The target was a bacterial DUF1207 domain-containing protein. Its site consisted mostly of loops, including an acidic, proline-rich stretch and a patch of mixed polar and hydrophobic side chains. All structures and binding outcomes described here were computed rather than measured.

Target sequence: MVKHFLLLSLCFFLAGRAFGSNSRLGLELLPKGRPFRLTFTDPREIRMGINFQGNSVINATVGNYFSLLGIEPAESNPEEPKKGFHFGLEGAGYFTMRQAEKRFPLETADGLIGAYFEGAYGDWQAQLRMTHISAHLADGSSATPIAYSREFIALRFGYVPYQELQVFGGIHYLVNSIPQLRPWTFQLGSSYFIPINYSLVPFAGFDLKWRQESPVNPSFQVMLGLALNNPPESYHSFRFYYAYYTGADARGQFYNQVVTTHTVGIDMQI

Starting nanobody (VHH): DVQLQESGGGLVQAGGSLRLSCAASGSNVFFKSMGWWRQAPGKEREFVARIYANESTSLADSVKGRFTISIDSAENTLALQMNRLKPEDTAVYYCFAYYKTAYWGQGTQVTVSS

The predicted pose of the binder on its target:
Amino acid sequence: MVKHFLLLSLCFFLAGRAFGSNSRLGLELLPKGRPFRLTFTDPREIRMGINFQGNSVINATVGNYFSLLGIEPAESNPEEPKKGFHFGLEGAGYFTMRQAEKRFPLETADGLIGAYFEGAYGDWQAQLRMTHISAHLADGSSATPIAYSREFIALRFGYVPYQELQVFGGIHYLVNSIPQLRPWTFQLGSSYFIPINYSLVPFAGFDLKWRQESPVNPSFQVMLGLALNNPPESYHSFRFYYAYYTGADARGQFYNQVVTTHTVGIDMQI
Amino acid sequence: DVQLQESGGGLVQAGGSLRLSCAASGSNVFFKSMGWWRQAPGKEREFVARIYANESTSLADSVKGRFTISIDSAENTLALQMNRLKPEDTAVYYCFAYYKTAYWGQGTQVTVSS
Repeated sequence: MVKHFLLLSLCFFLAGRAFGSNSRLGLELLPKGRPFRLTFTDPREIRMGINFQGNSVINATVGNYFSLLGIEPAESNPEEPKKGFHFGLEGAGYFTMRQAEKRFPLETADGLIGAYFEGAYGDWQAQLRMTHISAHLADGSSATPIAYSREFIALRFGYVPYQELQVFGGIHYLVNSIPQLRPWTFQLGSSYFIPINYSLVPFAGFDLKWRQESPVNPSFQVMLGLALNNPPESYHSFRFYYAYYTGADARGQFYNQVVTTHTVGIDMQI
Repeated sequence: DVQLQESGGGLVQAGGSLRLSCAASGSNVFFKSMGWWRQAPGKEREFVARIYANESTSLADSVKGRFTISIDSAENTLALQMNRLKPEDTAVYYCFAYYKTAYWGQGTQVTVSS
């Protein structure tokens, strides 16, 4: 794990230096404004959010990315491409509460912790994540618990030719898992914001995953909604959405189950 | 067609403050960045400050600690807060906004007297 982190981080750093040779660089601690745009159409993307599956299931995500160190160009000609690189830590909790009579006891909790290195050059973005996930049943579940954990590397790429449009893809590899699972996942997604004004902006997008570990492929989500507060890049933006998902259950305790869900919710990134 | 209009320039004594504003009109687009350049008499244009859509900022070394760039969400305008002004800050200040190309305003004069 650690050796793979160091090697991949070094490769990413060296590639950034090779392509950014004519820029003056500034080192920043706790930088703002991550270079990799949030891929919010991914149902498991790290965010702050709550959604409802009909009137009986509530899902919450509590998480964020925390950039610790950044490298930013000092000079900013308007026509020069944006450049920047961040290293940071990531964390999230994913909670499902299912109605039992008049209460919503906790059914499952998945935990995520990891590190990331990410950068941008002009319209292009890249991210490397090195992540651990554990998954747990809670008192609201009658299922039989399994031992579940995974460690993975995710290499993601983004293309943002205009602020309205992101196209992204990724290759994920399970370095270790319990239960033992087939390691490869391939991802493709996109989001688009319709620029009718700056305050309340319609958007749509999707996420597709082909997962070797999955009993069904692809896993697919479409999101439709409205965003406010300086979309599409603002980390203070709120999204109100409908999402359709079909594919493998994203919760580790049910990794071998197939689900189809309709959700409405709100989310943001801090 | 995108049009930019600067305001807030004027005459101020050294050590004083001014707040420049820039409003965009004409087309609904999401700019990748907005910012300020300035040009003093007989000198080339120089970068002052830039803010990106993700709210990261860049400032020229000569203005760091004195100038702050922001988006004023109440008025939906770009702002440049200029504090502890020096005579060498005297220039025409130009707003820019970048989408696929850079758009420029007409400029607003800032004069800092001794």

In the starting model, the binder's CDR1 lay against target Gln163, Glu164 and the region around Pro195, while CDR3 touched target Tyr162. CDR2 and several framework residues met the target loop containing Pro78.

## Mutant 1

Combining p.Phe30Met, p.Tyr52Asn and p.Lys100Arg left the ranking about level, and the starting design remained the running best. Met30 gave up the phenylalanine's contacts with target Tyr198, Pro231 and Pro232, but reached Phe193 and hydrogen-bonded to Glu164 through its backbone. Position 52 moved from target Lys82 to Pro81, and position 100 traded packing against target Tyr162 for a hydrogen bond to the Pro161 backbone. Gains and losses may have cancelled.

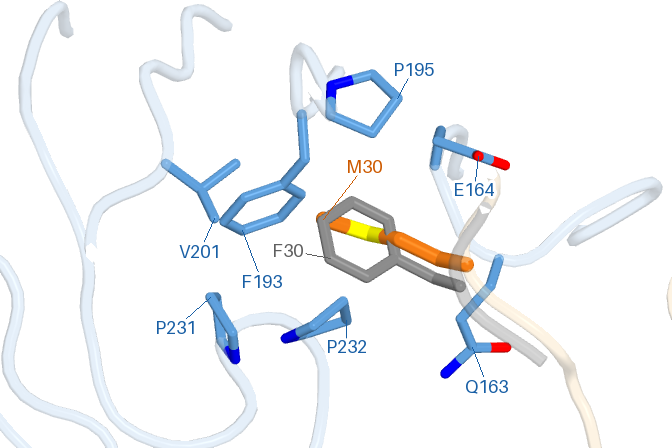
Substitution p.Phe30Met, with the old side chain gray, the new one orange, and target residues including Glu164, Phe193 and Pro195 blue. These views use one predicted model apiece and draw its polar contacts as dashes; some don't hold up in repeat predictions, and the text doesn't count them.

## Mutant 2

With p.Phe30Asn and p.Arg50Tyr, the binder came out far behind in the prediction. It could not be placed reliably, so only the old contacts offered clues. Phe30 had occupied a largely hydrophobic patch, probably a poor setting for a small polar amide, and Arg50 had hydrogen-bonded to target Ser76 and the backbone of Asn77 and Pro78. Either substitution could have been responsible.

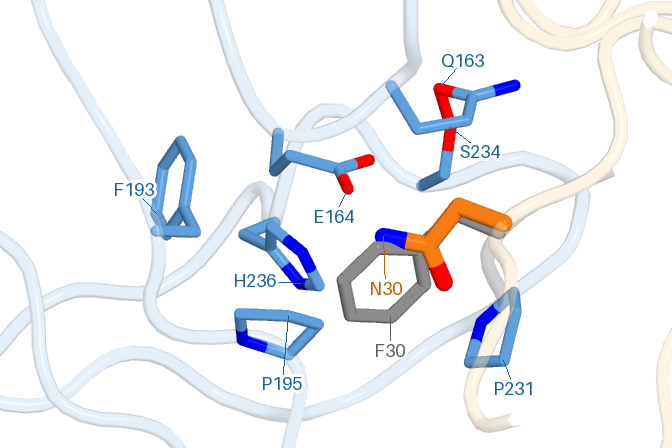
Substitution p.Phe30Asn with target Gln163, Glu164, Phe193 and Pro195.

## Mutant 3

The pair p.Ser56Asn and p.Lys100Met ranked far worse and gave no dependable model of the complex. Ser56 had only grazed the target, whereas Lys100 had rested against target Tyr162. Losing a positive charge near an acidic surface may have mattered, but the two effects were not separated.

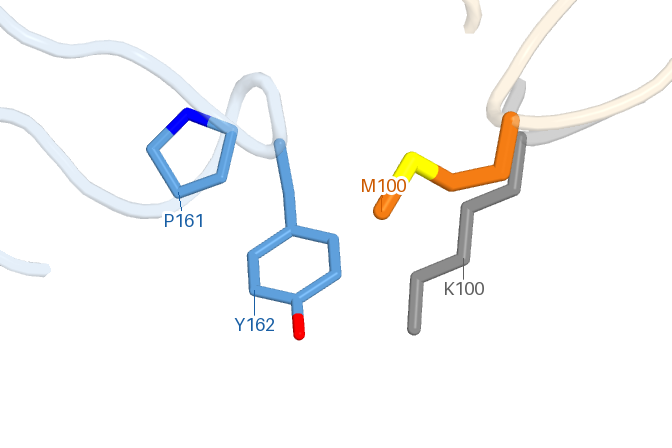
Substitution p.Lys100Met, laid onto the earlier design's pose, with target Pro161 and Tyr162.

## Mutant 4

Substitutions p.Phe30Val and p.Leu59His made the nanobody much less likely to bind, by the model, and left its placement uncertain. Leu59 had made no consistent target contact. Short, branched valine probably could not span the surface that Phe30 had covered, although a cost from His59 could not be excluded.

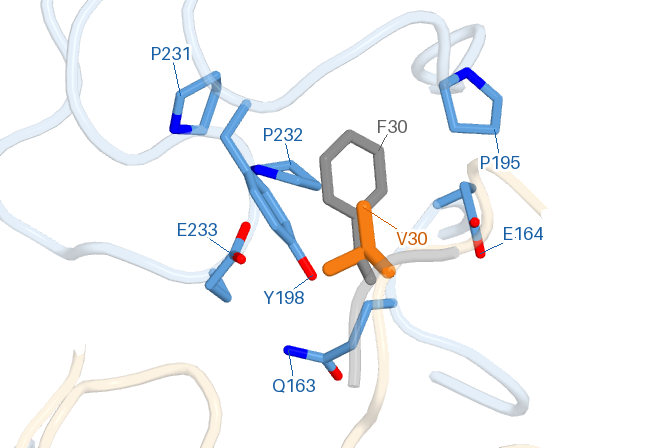
Substitution p.Phe30Val with target Gln163, Glu164, Pro195 and Tyr198.

## Mutant 5

On its own, p.Asn54Asp underperformed in silico. Asn54 in CDR2 had hydrogen-bonded to the backbone of target Gly33 and Arg34, whereas aspartate lost these bonds and sat against target Glu233. Repulsion between the two carboxylates plausibly outweighed a new salt bridge from binder Arg50 to target Glu75.

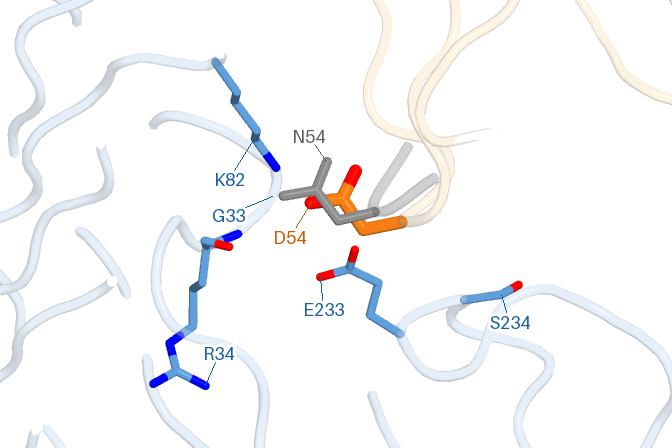
Substitution p.Asn54Asp with target Gly33, Arg34 and Glu233.

## Mutant 6

The CDR2 substitution p.Ser58Arg was expected to leave affinity about unchanged and was not kept. Serine had scarcely reached the target, while arginine formed a salt bridge with target Glu72, lay against Glu75 and hydrogen-bonded to the Lys83 backbone. The contacts did not explain the absence of a gain.

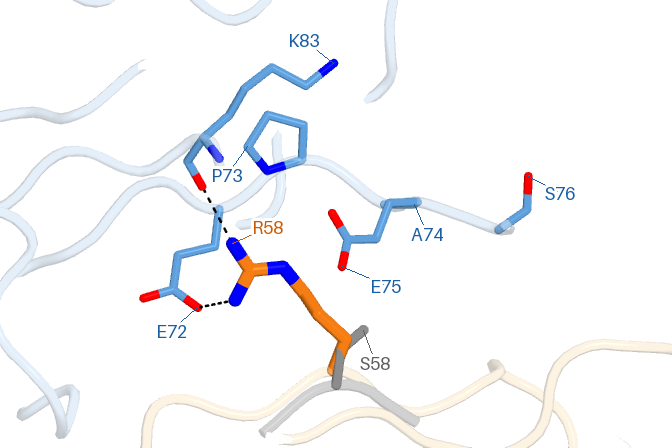
Substitution p.Ser58Arg with target Glu72, Glu75 and Lys83.

## Mutant 7

The single substitution p.Phe30Leu ranked worse than the starting design, which was still the running best. Leucine kept contact with target Gln163, Glu164, Pro195 and Pro232, and its backbone gained a hydrogen bond to Glu164, but it no longer reached Tyr198, Val201 or Pro231. This suggested that the patch called for reach as well as hydrophobicity.

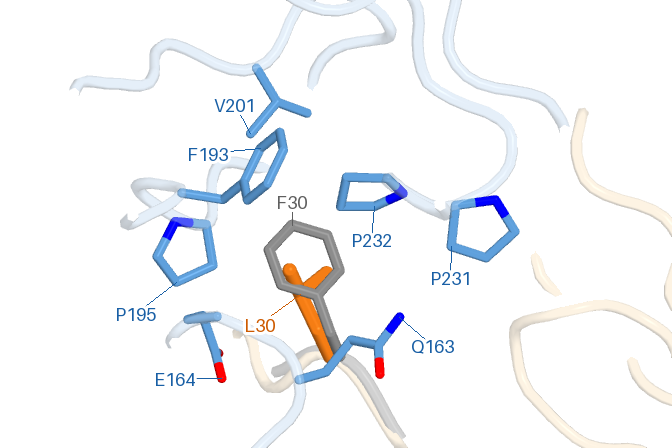
Substitution p.Phe30Leu with target Glu164, Pro195, Val201 and Pro231.

## Mutant 8

Together, p.Phe30Met and p.Tyr99Arg came out ahead in the prediction and became the running best. Unlike leucine, the longer, flexible methionine retained target Val201 and added Phe193. In CDR3, Arg99 stayed against target Tyr162 and replaced the tyrosine's hydrogen bond to Glu164 with a salt bridge. Since Met30 had also appeared in the level-ranking mutant 1, the charge pair was a plausible source of the gain, but neither substitution was tested alone.

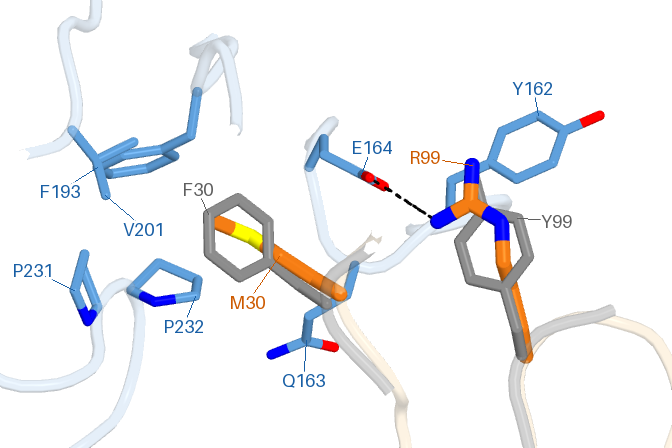
Substitutions p.Phe30Met and p.Tyr99Arg with target Tyr162, Glu164, Phe193 and Val201.

## Mutant 9

Adding p.Tyr52Asp was expected to enhance affinity, and it was carried forward. The CDR2 tyrosine had leaned on target Lys82, while aspartate lay against Pro81 and hydrogen-bonded to the Lys82 backbone. Binder Ser33 and Trp37 gained hydrogen bonds to target Glu79, as contacts with target Asn77 were lost. A small hydrogen-bond acceptor apparently let this loop settle more favorably. Asn52 in mutant 1 had also reached Pro81, but without the bond to Lys82.

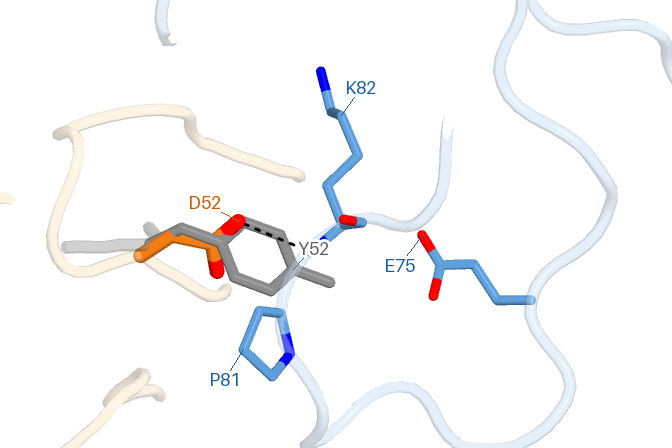
Substitution p.Tyr52Asp with target Glu75, Pro81 and Lys82.

## Mutant 10

Substitution p.Arg50Trp underperformed by a wide margin in silico. In the running best, Arg50 formed a salt bridge with target Glu75, hydrogen-bonded to the backbone of Pro78 and Glu80, and lay along Glu79 and Glu80. Tryptophan merely rested on Pro78, and binder Trp37 and Asp52 also lost their hydrogen bonds to the loop. A rigid, neutral ring seemed unable to replace arginine's charge and multiple donors on this acidic surface.

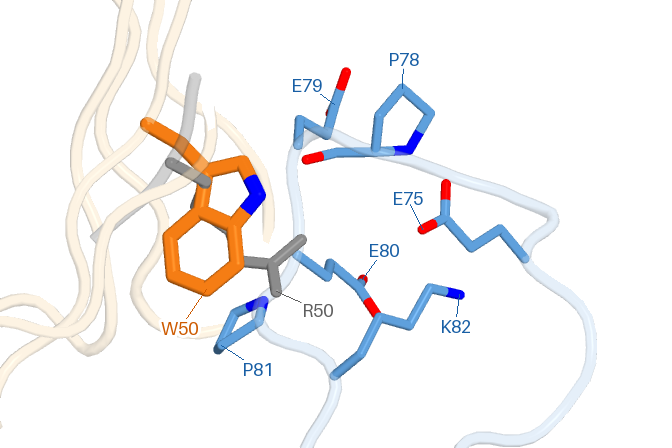
Substitution p.Arg50Trp with target Glu75, Pro78, Glu79 and Glu80.

## Mutant 11

The combination of p.Val29Phe, p.Asp52Pro and p.Lys100Ser ranked far worse. Position 29 was marginal to the interface with either side chain. Pro52 lost the aspartate's hold on target Pro81 and Lys82, while Ser100 still touched target Tyr162 but lacked the salt bridge that Lys100 by then made with target Asp123. Both polar losses probably contributed, though their shares were unknown.

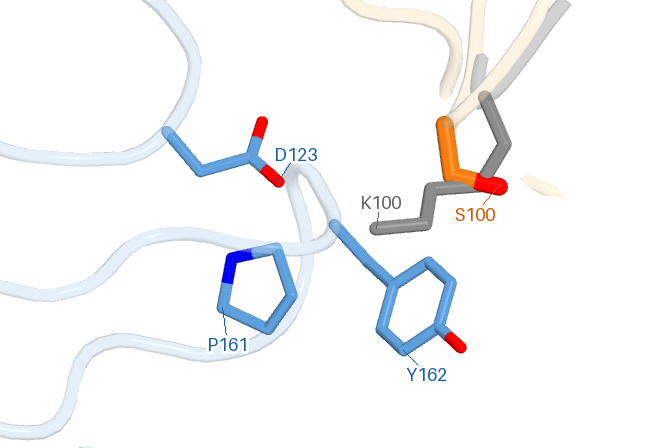
Substitution p.Lys100Ser with target Asp123, Pro161 and Tyr162.

## Mutant 12

A mutant carrying p.Ser27Arg, p.Ser56Tyr and p.Ala102Val outperformed the running best in silico and replaced it. Ser27 in CDR1 had brushed target Tyr198, and arginine found no stable partner. Tyr56 exchanged the serine's hydrogen bond to target Lys82 for packing against it, and Val102, like alanine, touched target Glu79. Larger side chains may have covered these residues better, but binder Asn54 lost its bonds to target Gly33 and Arg34, so the contacts gave no clear explanation.

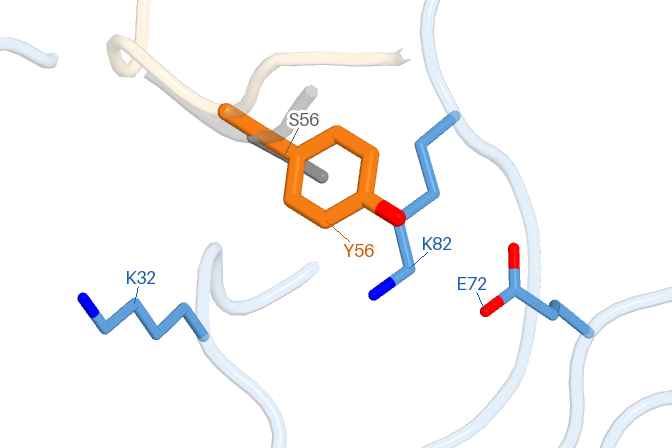
Substitution p.Ser56Tyr with target Lys32, Glu72 and Lys82.

## Mutant 13

Introducing p.Met30Thr, p.Asp52Trp and p.Asn54Tyr was expected to reduce affinity sharply. Threonine retained target Gln163 and Glu164 but lost the hydrophobic Phe193, Pro195 and Val201. Trp52 touched target Pro81 and Lys82 without the hydrogen bond, and position 54 moved from target Glu233 to Gln163. The whole binder shifted, possibly because CDR1 lost its hydrophobic anchor while CDR2 gained bulk.

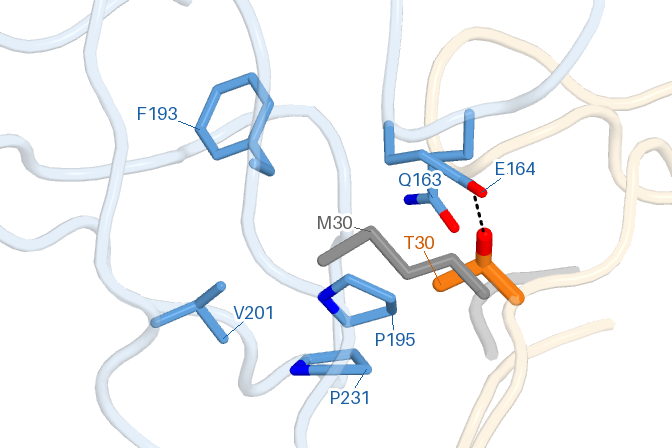
Substitution p.Met30Thr with target Gln163, Glu164, Phe193 and Val201.

## Mutant 14

Restoring three starting residues through p.Met30Phe, p.Asp52Tyr and p.Tyr56Ser put the design far behind in the prediction. Phe30 regained target Tyr198 and Pro232 but lost Phe193. Tyr52 lacked the bond to the target Lys82 backbone, and Ser56 only skimmed that lysine. The binder's Lys32 also lost packing against target Pro81, Val160 and Tyr162. The result supported Met30, Asp52 and Tyr56 as a set.

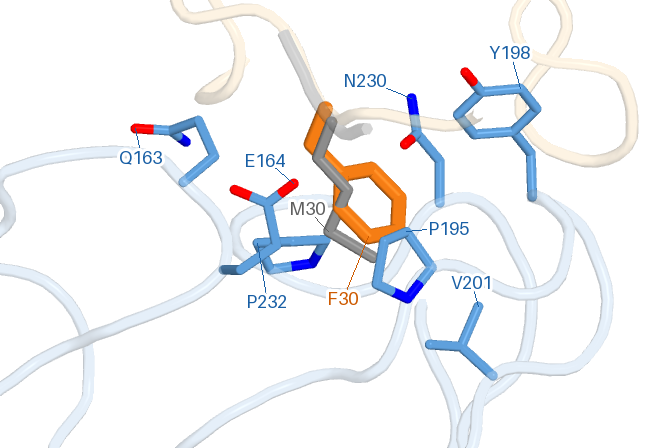
Substitution p.Met30Phe with target Glu164, Pro195, Tyr198 and Pro232.

## Mutant 15

With p.Ser33Ile and p.Ser58His, the model judged binding far less likely, and both were discarded. Isoleucine touched target Glu80 and Pro81 but lost the serine's hydrogen bond to the Glu79 backbone, and binder Arg50 no longer lay along Glu79 and Glu80. Position 58 went from faint contact to no steady contact. Crowding of the loop by Ile33 was therefore the likelier cause, although it was not isolated.

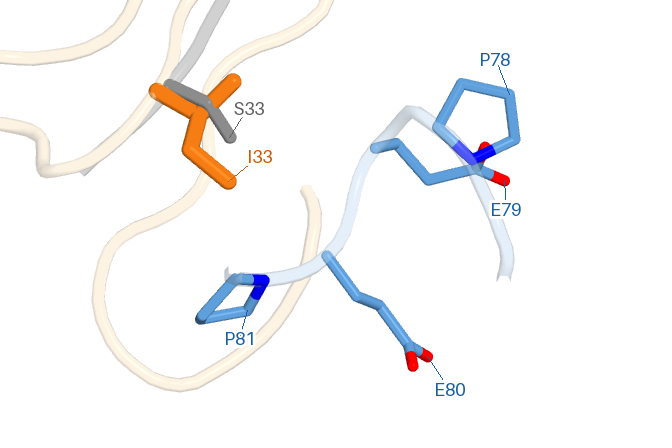
Substitution p.Ser33Ile with target Pro78, Glu79, Glu80 and Pro81.

## The final design and the target's preferences

Mutant 12 was the best overall, carrying p.Ser27Arg, p.Phe30Met, p.Tyr52Asp, p.Ser56Tyr, p.Tyr99Arg and p.Ala102Val. It ranked far better than the start, and its interface was predicted with confidence.

Final sequence: DVQLQESGGGLVQAGGSLRLSCAASGRNVMFKSMGWWRQAPGKEREFVARIDANEYTSLADSVKGRFTISIDSAENTLALQMNRLKPEDTAVYYCFAYRKTVYWGQGTQVTVSS

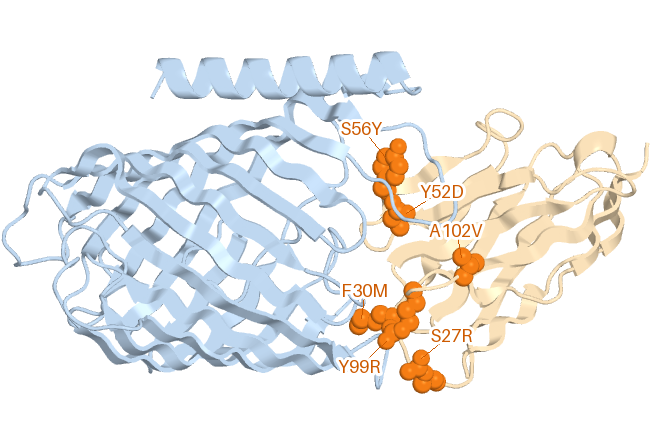
The final complex, with the target pale blue, the binder pale orange and side chains that differ from the start as orange spheres.

The predictions favored a long hydrophobic side chain at binder position 30, reaching target Pro195 and Val201. Methionine or phenylalanine served, leucine ranked worse, and every combination containing asparagine, valine or threonine there fell far behind. The favored design placed positive charges beside this anchor, with binder Arg99 pairing with target Glu164, and binder Lys32 and Lys100 with target Asp123.

Along the target loop from Glu75 to Lys82, the predictions favored a polar network of binder Arg50, Asp52 and Ser33, with direct evidence for the first two. Binder Tyr56 and Val102 lay against the same loop, but their individual value was unresolved. The changes to avoid, by the model, were aromatic residues at 50 or 52, a negative charge at 54 near target Glu233 and, less certainly, added bulk at 33 or loss of the positive charge at 100.